# Designing a nanobody against an Rrf2 family regulator

The target is an Rrf2 family transcriptional regulator from a Spirochaetaceae bacterium.

Target sequence: MFSVSAKGVYGLTAMVELAHRWQQGSTQIKAIAKPHSIPQHYLEQILVTLKKAGLVESFRGAHGGYALAKNPSQISVLEILQNLEGKLEVTPDTACADTLSFFWDDMSAMLHEKLEMSLDHMALEQARHGQQLTYSI

Starting nanobody, numbered sequentially along the chain: QVQLVESGGGLVQAGGSLRLSCAASGSITGILFEGWYRQAPGKQRELVAAILSSGRIVYADSVKGRFTLSRDNAKNTVYLQMNSLKPEDTAVYYCNVASRDNYWGQGTQVTVSS

Here is the predicted structure of the unmutated complex.
């Protein structure tokens, strides 16, 4: 069944952040974790998973960090979530007769179409929905 | 230190056309998307049109078929051709280039009279 955990939310958030820094060098984990209130150790585990999937690269040293492994236009939200959450299905497999397949197939198609959004498009959608609460200090 | 310089705004009658230009004063690397936003009085800033890093163009539904976004790479300039203008298109239009640094123009007023 389709379900996005905190791992999926944090992972997608980190990937969008790296997309904004495409071709600008590597990004230290703390530069992602602190602004987004993501536990840094958990984000490290997520980034290792994404590196194994070929979606990010890591760099060593005191000024090391992570960067996208390829152009943000070549990375989909679906690809990111599948690597973090596993198979994304609307319904579990059942032995039930397939008398409502038209409804479930349509719902599955809508979900996958939405998730096939590229990372550069997701970054644009993030920006167009701008989320700002401003306090006077 | 890159600046975005907008031009082409003004007053036009409904049904008319305007062409906005946004020229960057220097090179910007790692562009994720670039285009135009607008903000009407009392409303939140909204996307009008943007070119993604893939070259794909995304338009707001309210402007599809009427507005055309294009880029002249030789001049480092982005254009927004606005046709069939309506009073609801009245807003300040802002050029935006998104990379690691988020660049914004000063805004140019577009006023569409009925």
């Amino acid at each position: 069944m389709f379900s996005v955990s905190a791992k999926g939310v944090y992972g997608l958030t980190a990937m969008v952040e790296l997309a904004h820094r495409w071709q600008q060098g590597s990004t230290q984990i703390k530069a992602i974790a602190k602004p987004h209130s993501i536990p840094q150790h958990y984000l490290e585990q997520i980034l290792v998973t994404l590196k194994k999937a070929g979606l990010v690269e890591s760099f060593r040293g005191a000024h090391g960090g992570y960067a996208l492994a390829k152009n943000p236009s070549q990375i989909s939200v679906l690809e990111i979530l599948q690597n973090l959450e596993g198979k994304l299905e609307v319904t579990p497999d059942t032995a039930c007769a397939d008398t409502l397949s038209f409804f479930w197939d349509d719902m599955s198609a809508m979900l996958h179409e939405k998730l096939e959004m590229s990372l550069d498009h997701m970054a644009l959608e993030q920006a167009r929905h701008g989320q700002q609460l401003t306090y006077s200090i | 230190q890159v600046q975005l310089v907008e031009s082409g705004g003004g007053l036009v009658q409904a049904g008319g056309s305007l062409r906005l230009s946004c020229a960057a004063s220097g090179s910007i690397t790692g562009i994720l998307f670039e285009g135009w936003y607008r903000q009407a009085p009392g409303k939140q800033r909204e996307l009008v049109a943007a070119i993604l890093s893939s070259g794909r163009i995304v338009y707001a539904d309210s402007v599809k078929g009427r507005f055309t976004l294009s880029r002249d790479n030789a001049k480092n300039t982005v254009y927004l051709q606005m046709n069939s203008l309506k009073p609801e298109d009245t807003a300040v239009y802002y050029c935006n280039v998104a990379s690691r640094d988020n660049y914004w123009g000063q805004g140019t007023q577009v006023t569409v009279s009925s």

All structures and outcomes here come from computational prediction and scoring, with no laboratory measurement.

## Trial 1

The binder's Ser54, in CDR2, hydrogen-bonds through its backbone to the target's Asp120. What does Ser54Thr do?

Result: It is expected to reduce affinity greatly, so the starting design remains the baseline. No reliable binding pose emerges. Threonine's branched side chain may disfavor the backbone shape this loop needs.

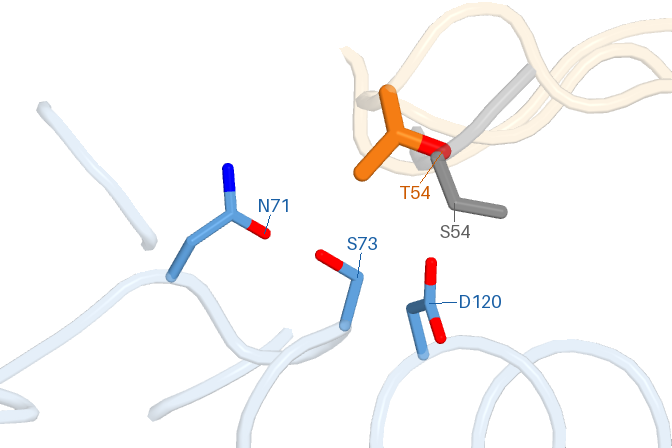
Ser54Thr near Asn71, Ser73 and Asp120, with the old side chain gray, the new one orange and target residues blue. These views use one predicted model apiece and draw its polar contacts as dashes; the discussion ignores those that don't recur across predictions.

## Trial 2

In CDR2, Ser53 hydrogen-bonds to the target's Asp120 through both side chain and backbone, while Val58 rests against the target's His121 and Leu124. How do Ser53Tyr and Val58Glu fare together?

Result: The pair is about level by the score, and the baseline stands. Tyr53 keeps the backbone bond, hydrogen-bonds to the target's Trp22, and lies against Trp22, Asn71, Pro72 and Asp120. Glu58 retains valine's partners. The ring's contacts may offset the lost serine bond.

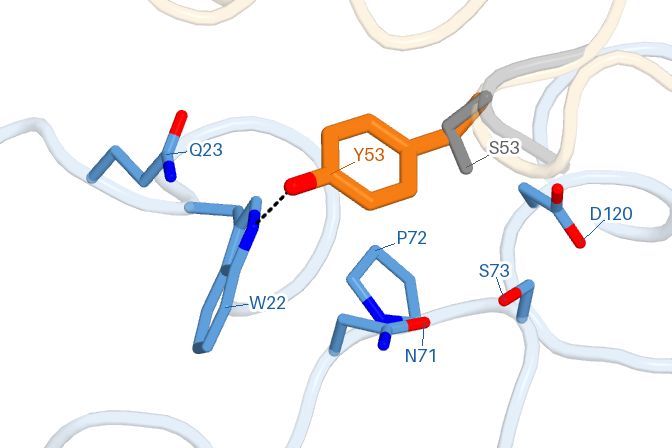
Ser53Tyr with target residues Trp22, Asn71, Pro72 and Asp120.

## Trial 3

Leu52 in CDR2 sits against the target's Asp120, His121 and Leu124, and Ser99 in CDR3 grazes its His20. What follows from Leu52Ile with Ser99Ala?

Result: This variant is expected to be a much weaker binder and is set aside, with no dependable pose. Isoleucine branches closer to the backbone than leucine and may fit this helical surface poorly, although neither change is tested alone.

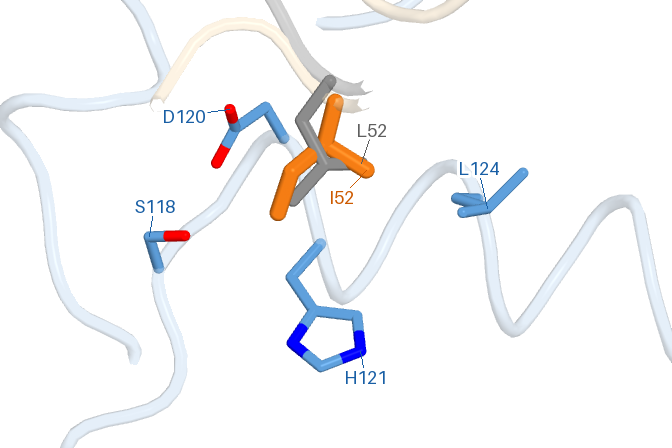
Leu52Ile with target residues Asp120, His121 and Leu124.

## Trial 4

Ser54 again offers its backbone to the target's Asp120, and Ser99 brushes the target's His20. What happens with Ser54Gly and Ser99Ala?

Result: The pair is expected to enhance affinity greatly and becomes the baseline. Gly54 keeps the backbone bond, while Ala99 only skims the target's His20 and Gln24, so the contacts hardly explain the gain. Glycine may ease a turn that threonine strains, but the credit cannot be divided. Ala99's presence here does make Ile52 the likelier problem in trial 3.

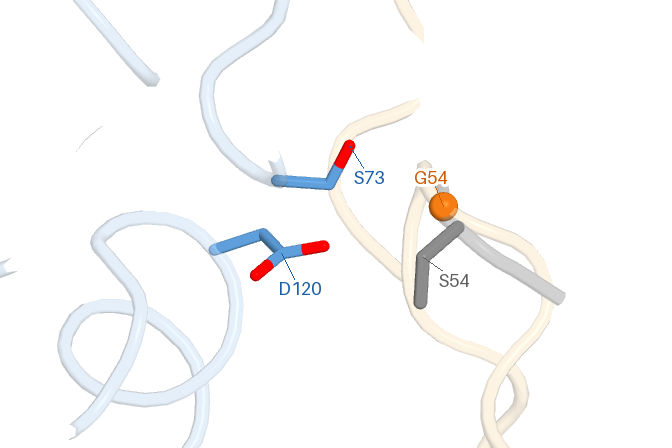
Ser54Gly with target residues Ser73 and Asp120.

## Trial 5

Gly30 in CDR1 lightly touches the target's Trp22, Gln23 and Gln24. Ser53 now hydrogen-bonds to the target's Asn71 as well as Asp120. How does the design respond to Gly30Asp and Ser53Gly?

Result: It is far inferior by the score, and both changes are dropped. The nanobody cannot be placed with confidence. Losing serine's hydroxyl, putting a charge near the tryptophan, or both could be responsible.

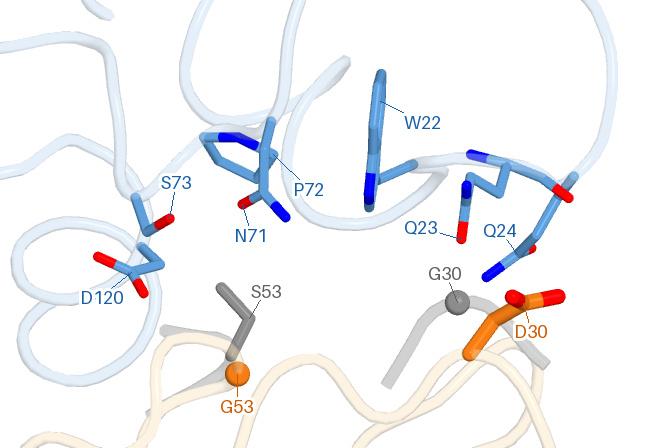
Ser53Gly and Gly30Asp with target residues Trp22, Gln23, Gln24, Asn71 and Asp120.

## Trial 6

With Ser53 still bonded to the target's Asn71 and Asp120, what is the effect of Ser53His alone?

Result: A weaker binder is expected, so serine stays. His53 leans on the target's Trp22 and bonds to Asn71, but both bonds to Asp120 disappear, as does the bond from the binder's Arg56 to the target's His121. Tyrosine kept the backbone bond to Asp120 in trial 2, which suggests that this link matters more than side-chain size.

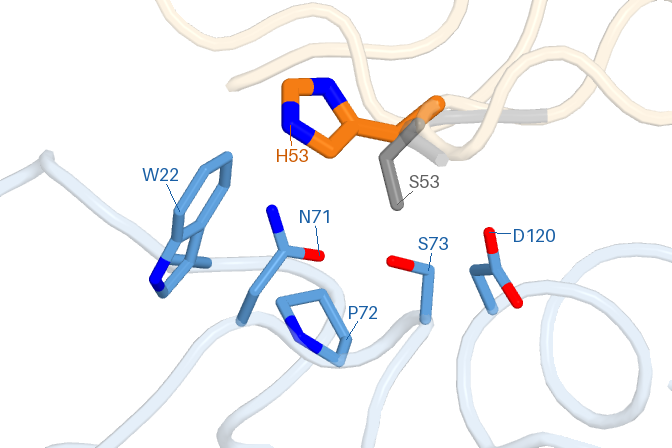
Ser53His with target residues Trp22, Asn71 and Asp120.

## Trial 7

Leu32 in CDR1 nestles among the target's Ala19, His20, Pro72, Asp120 and Ala123. What does Leu32Glu do there?

Result: Expected affinity falls sharply, no credible pose is found, and the baseline holds. Glutamate would bury a negative charge in a largely nonpolar site beside the target's acidic Asp120, which probably costs far more than it returns.

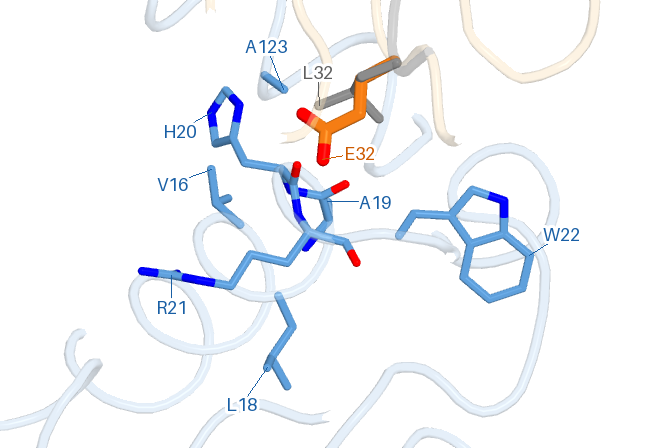
Leu32Glu laid onto the baseline's pose, with target residues including Ala19, His20 and Ala123.

## Trial 8

Next along CDR1, Phe33 covers the target's Ala123, Leu124 and Ala127. How does Phe33Pro compare?

Result: It is expected to be a far weaker binder and is not kept. Pro33 makes only glancing contact with the target's Asp120 and Leu124, and the pose shifts. The binder's Ile28 and Ile31 gain contacts along the target's Trp22 to Gln24 loop. However, Leu32 leaves the target's Ala19 and Pro72, and the binder's Thr29 loses its backbone bond to Gln24. Proline probably both uncovers the nonpolar patch and distorts CDR1.

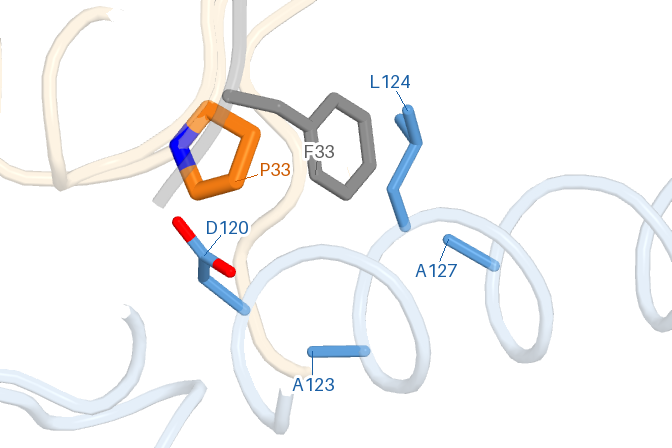
Phe33Pro with target residues Asp120, Ala123, Leu124 and Ala127.

## Trial 9

Arg56 in CDR2 hydrogen-bonds to the target's His121. What comes of Arg56Lys?

Result: Affinity is expected to stay about the same, and the baseline is unchanged. Lys56 keeps the positive charge but scarcely reaches His121, so that hydrogen bond appears to contribute little.

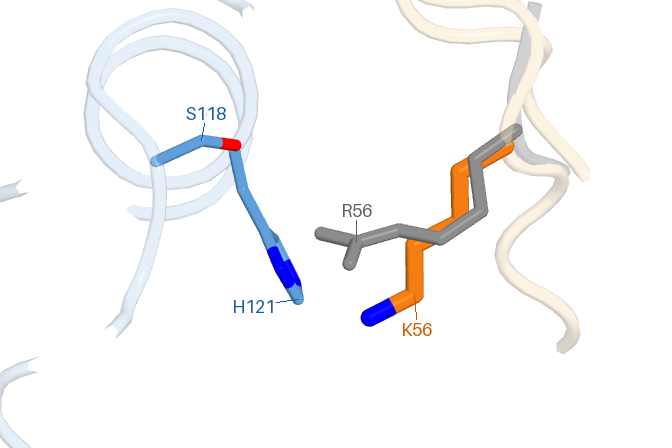
Arg56Lys with target residues Ser118 and His121.

## Trial 10

Ala50 in CDR2 touches the target's Leu124, and Arg56 bonds to the target's His121. What if Ala50Pro accompanies Arg56Lys?

Result: The combination is inferior by the score and is discarded. Pro50 still meets Leu124, and Lys56 again only brushes His121. Since the lysine alone was neutral, proline is the likely cause. The contacts do not show why, but proline lacks a backbone NH and may disturb the strand leading into the loop.

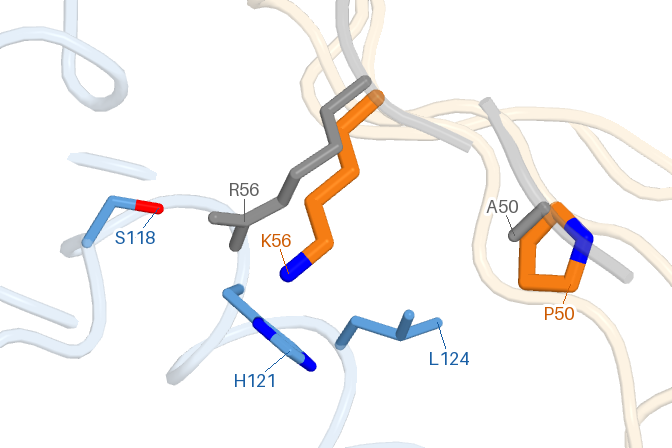
Arg56Lys and Ala50Pro with target residues His121 and Leu124.

## Trial 11

Gly30 skims the target's Trp22, Gln23 and Gln24, while Ala99 skims its His20 and Gln24. How do Gly30Pro and Ala99Ser, which restores the starting residue, fare?

Result: A stronger binder is expected, and it becomes the baseline. Pro30 settles against all three loop residues. Ser99 forms a backbone hydrogen bond to His20 and another bond to Gln24. The binder's Arg100 gains a bond to Gln24's backbone, while Thr29 loses its bond to that residue. Proline may add nonpolar surface and stiffen CDR1, but serine's bonds could also account for the gain.

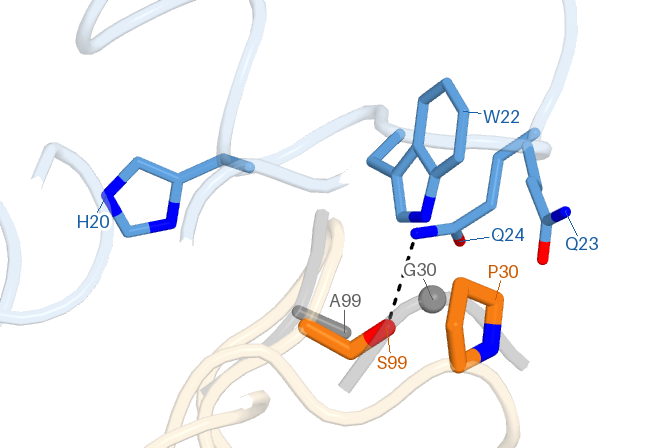
Gly30Pro and Ala99Ser with target residues His20, Trp22, Gln23 and Gln24.

## Trial 12

Arg100 in CDR3 shares a backbone hydrogen bond with the target's His20, lies against Gln24 and bonds to its backbone, and sits near the like-charged Arg21. The binder's Asn102 has no consistent partner. What do Arg100Asp and Asn102His do?

Result: They are expected to reduce affinity greatly, and neither is retained. Asp100 only grazes Gln24 and forms no salt bridge with Arg21. His102 lightly touches the target's His20 and Ala127. Ser99 trades its two bonds for a backbone bond to Gln24. Charge reversal thus finds no partner, though either change could cause the loss.

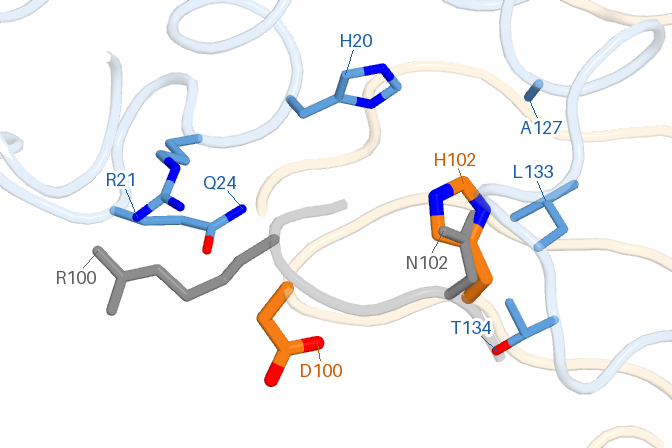
Arg100Asp and Asn102His with target residues His20, Arg21, Gln24 and Ala127.

## Trial 13

Ser53 bonds to the target's Asn71 and Asp120, and Val58 contacts its His121 and Leu124. What is the outcome of Ser53Gly with Val58Ser?

Result: The variant is far inferior by the score and yields no trustworthy pose, so the baseline stays. Gly53 has now appeared in two large losses, which casts suspicion on it without isolating it. Serine at 58 also offers Leu124 less nonpolar surface than valine or glutamate's stem.

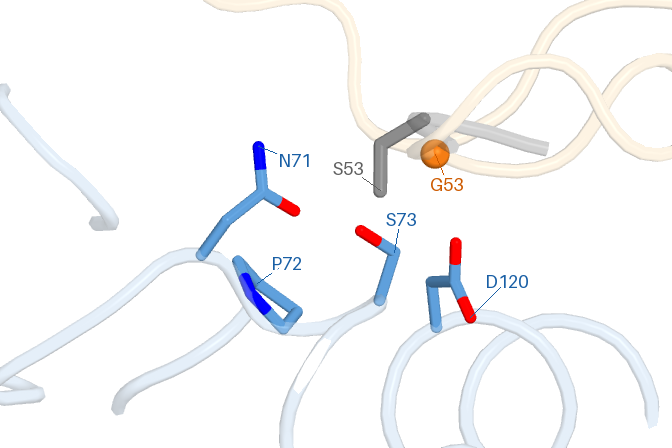
Ser53Gly laid onto the baseline's pose, with target residues Asn71, Pro72, Ser73 and Asp120.

## Trial 14

Arg100 still engages the target's His20 and Gln24, close to the target's Arg21. What does Arg100Gly do?

Result: It is expected to enhance affinity and is carried forward as the baseline. Gly100 makes only slight contact with His20 and Gln24, Ser99 loses its bonds to both, and Pro30 leaves Gln24. These losses do not explain a gain. Relief of repulsion from Arg21 or a more relaxed loop might. Aspartate also removed the positive charge in trial 12, but added a negative one and came with His102.

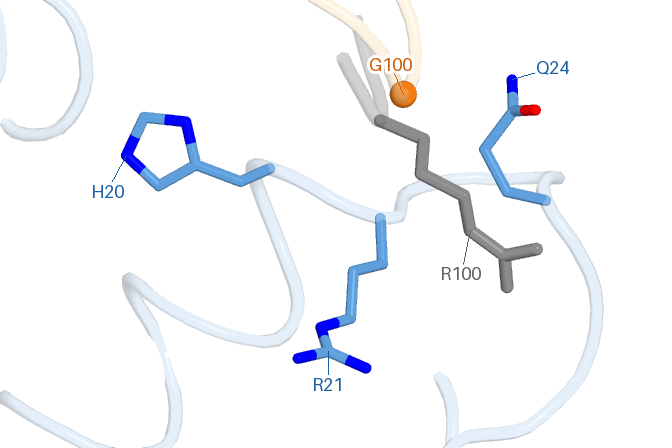
Arg100Gly with target residues His20, Arg21 and Gln24.

## Trial 15

Leu32 remains among the target's Ala19, His20, Pro72, Asp120 and Ala123. How does Leu32Met fare?

Result: The expected binding is weaker, so leucine stays. Met32 keeps Ala19, Pro72 and Asp120 but loses His20 and Ala123, and the binder's Pro30 comes away from the target's Trp22. New contacts from Phe33 to the target's His20 and from Ser99 to its Gln24 apparently do not compensate. Methionine is nonpolar, but its unbranched chain seems to fill this site less well.

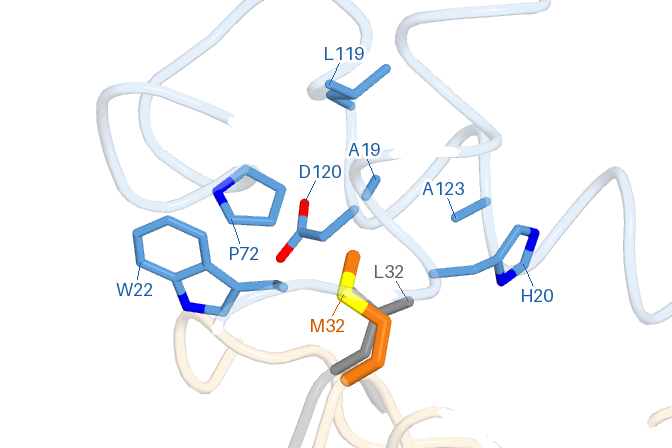
Leu32Met with target residues Ala19, His20, Pro72, Asp120 and Ala123.

## What the predictions favor

The best design comes from trial 14 and carries Gly30Pro, Ser54Gly and Arg100Gly. It is far superior to the start by the score, with a confidently predicted interface.

Final sequence: QVQLVESGGGLVQAGGSLRLSCAASGSITPILFEGWYRQAPGKQRELVAAILSGGRIVYADSVKGRFTLSRDNAKNTVYLQMNSLKPEDTAVYYCNVASGDNYWGQGTQVTVSS

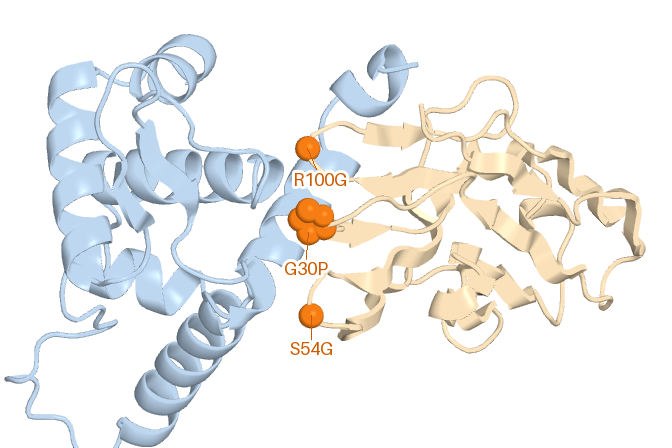
The final complex, with the target pale blue, the binder pale orange and side chains that differ from the start as orange spheres.

The predictions favor nonpolar side chains of the right shape on the target's helices. The binder's Leu32 fills the site around Ala19, His20, Pro72 and Ala123, while Phe33 covers Ala123 and Leu124. The binder's Ala50, Leu52, Val58 and framework Leu47, which was never varied, also gather around the target's Leu124.

The target's Asp120 appears to be the polar anchor, best met by Ser53 and the backbone of Gly54. At the edge, the best design lays Pro30 against the target's Trp22 and Gln23 and has a small, uncharged residue at 100. Binder position 56 accepts arginine or lysine.

The predictions disfavor glutamate or methionine at binder position 32, proline at 33 or 50, histidine at 53 and threonine at 54. Ile52, Gly53 and Asp100 also look risky, although each was tried only alongside another change.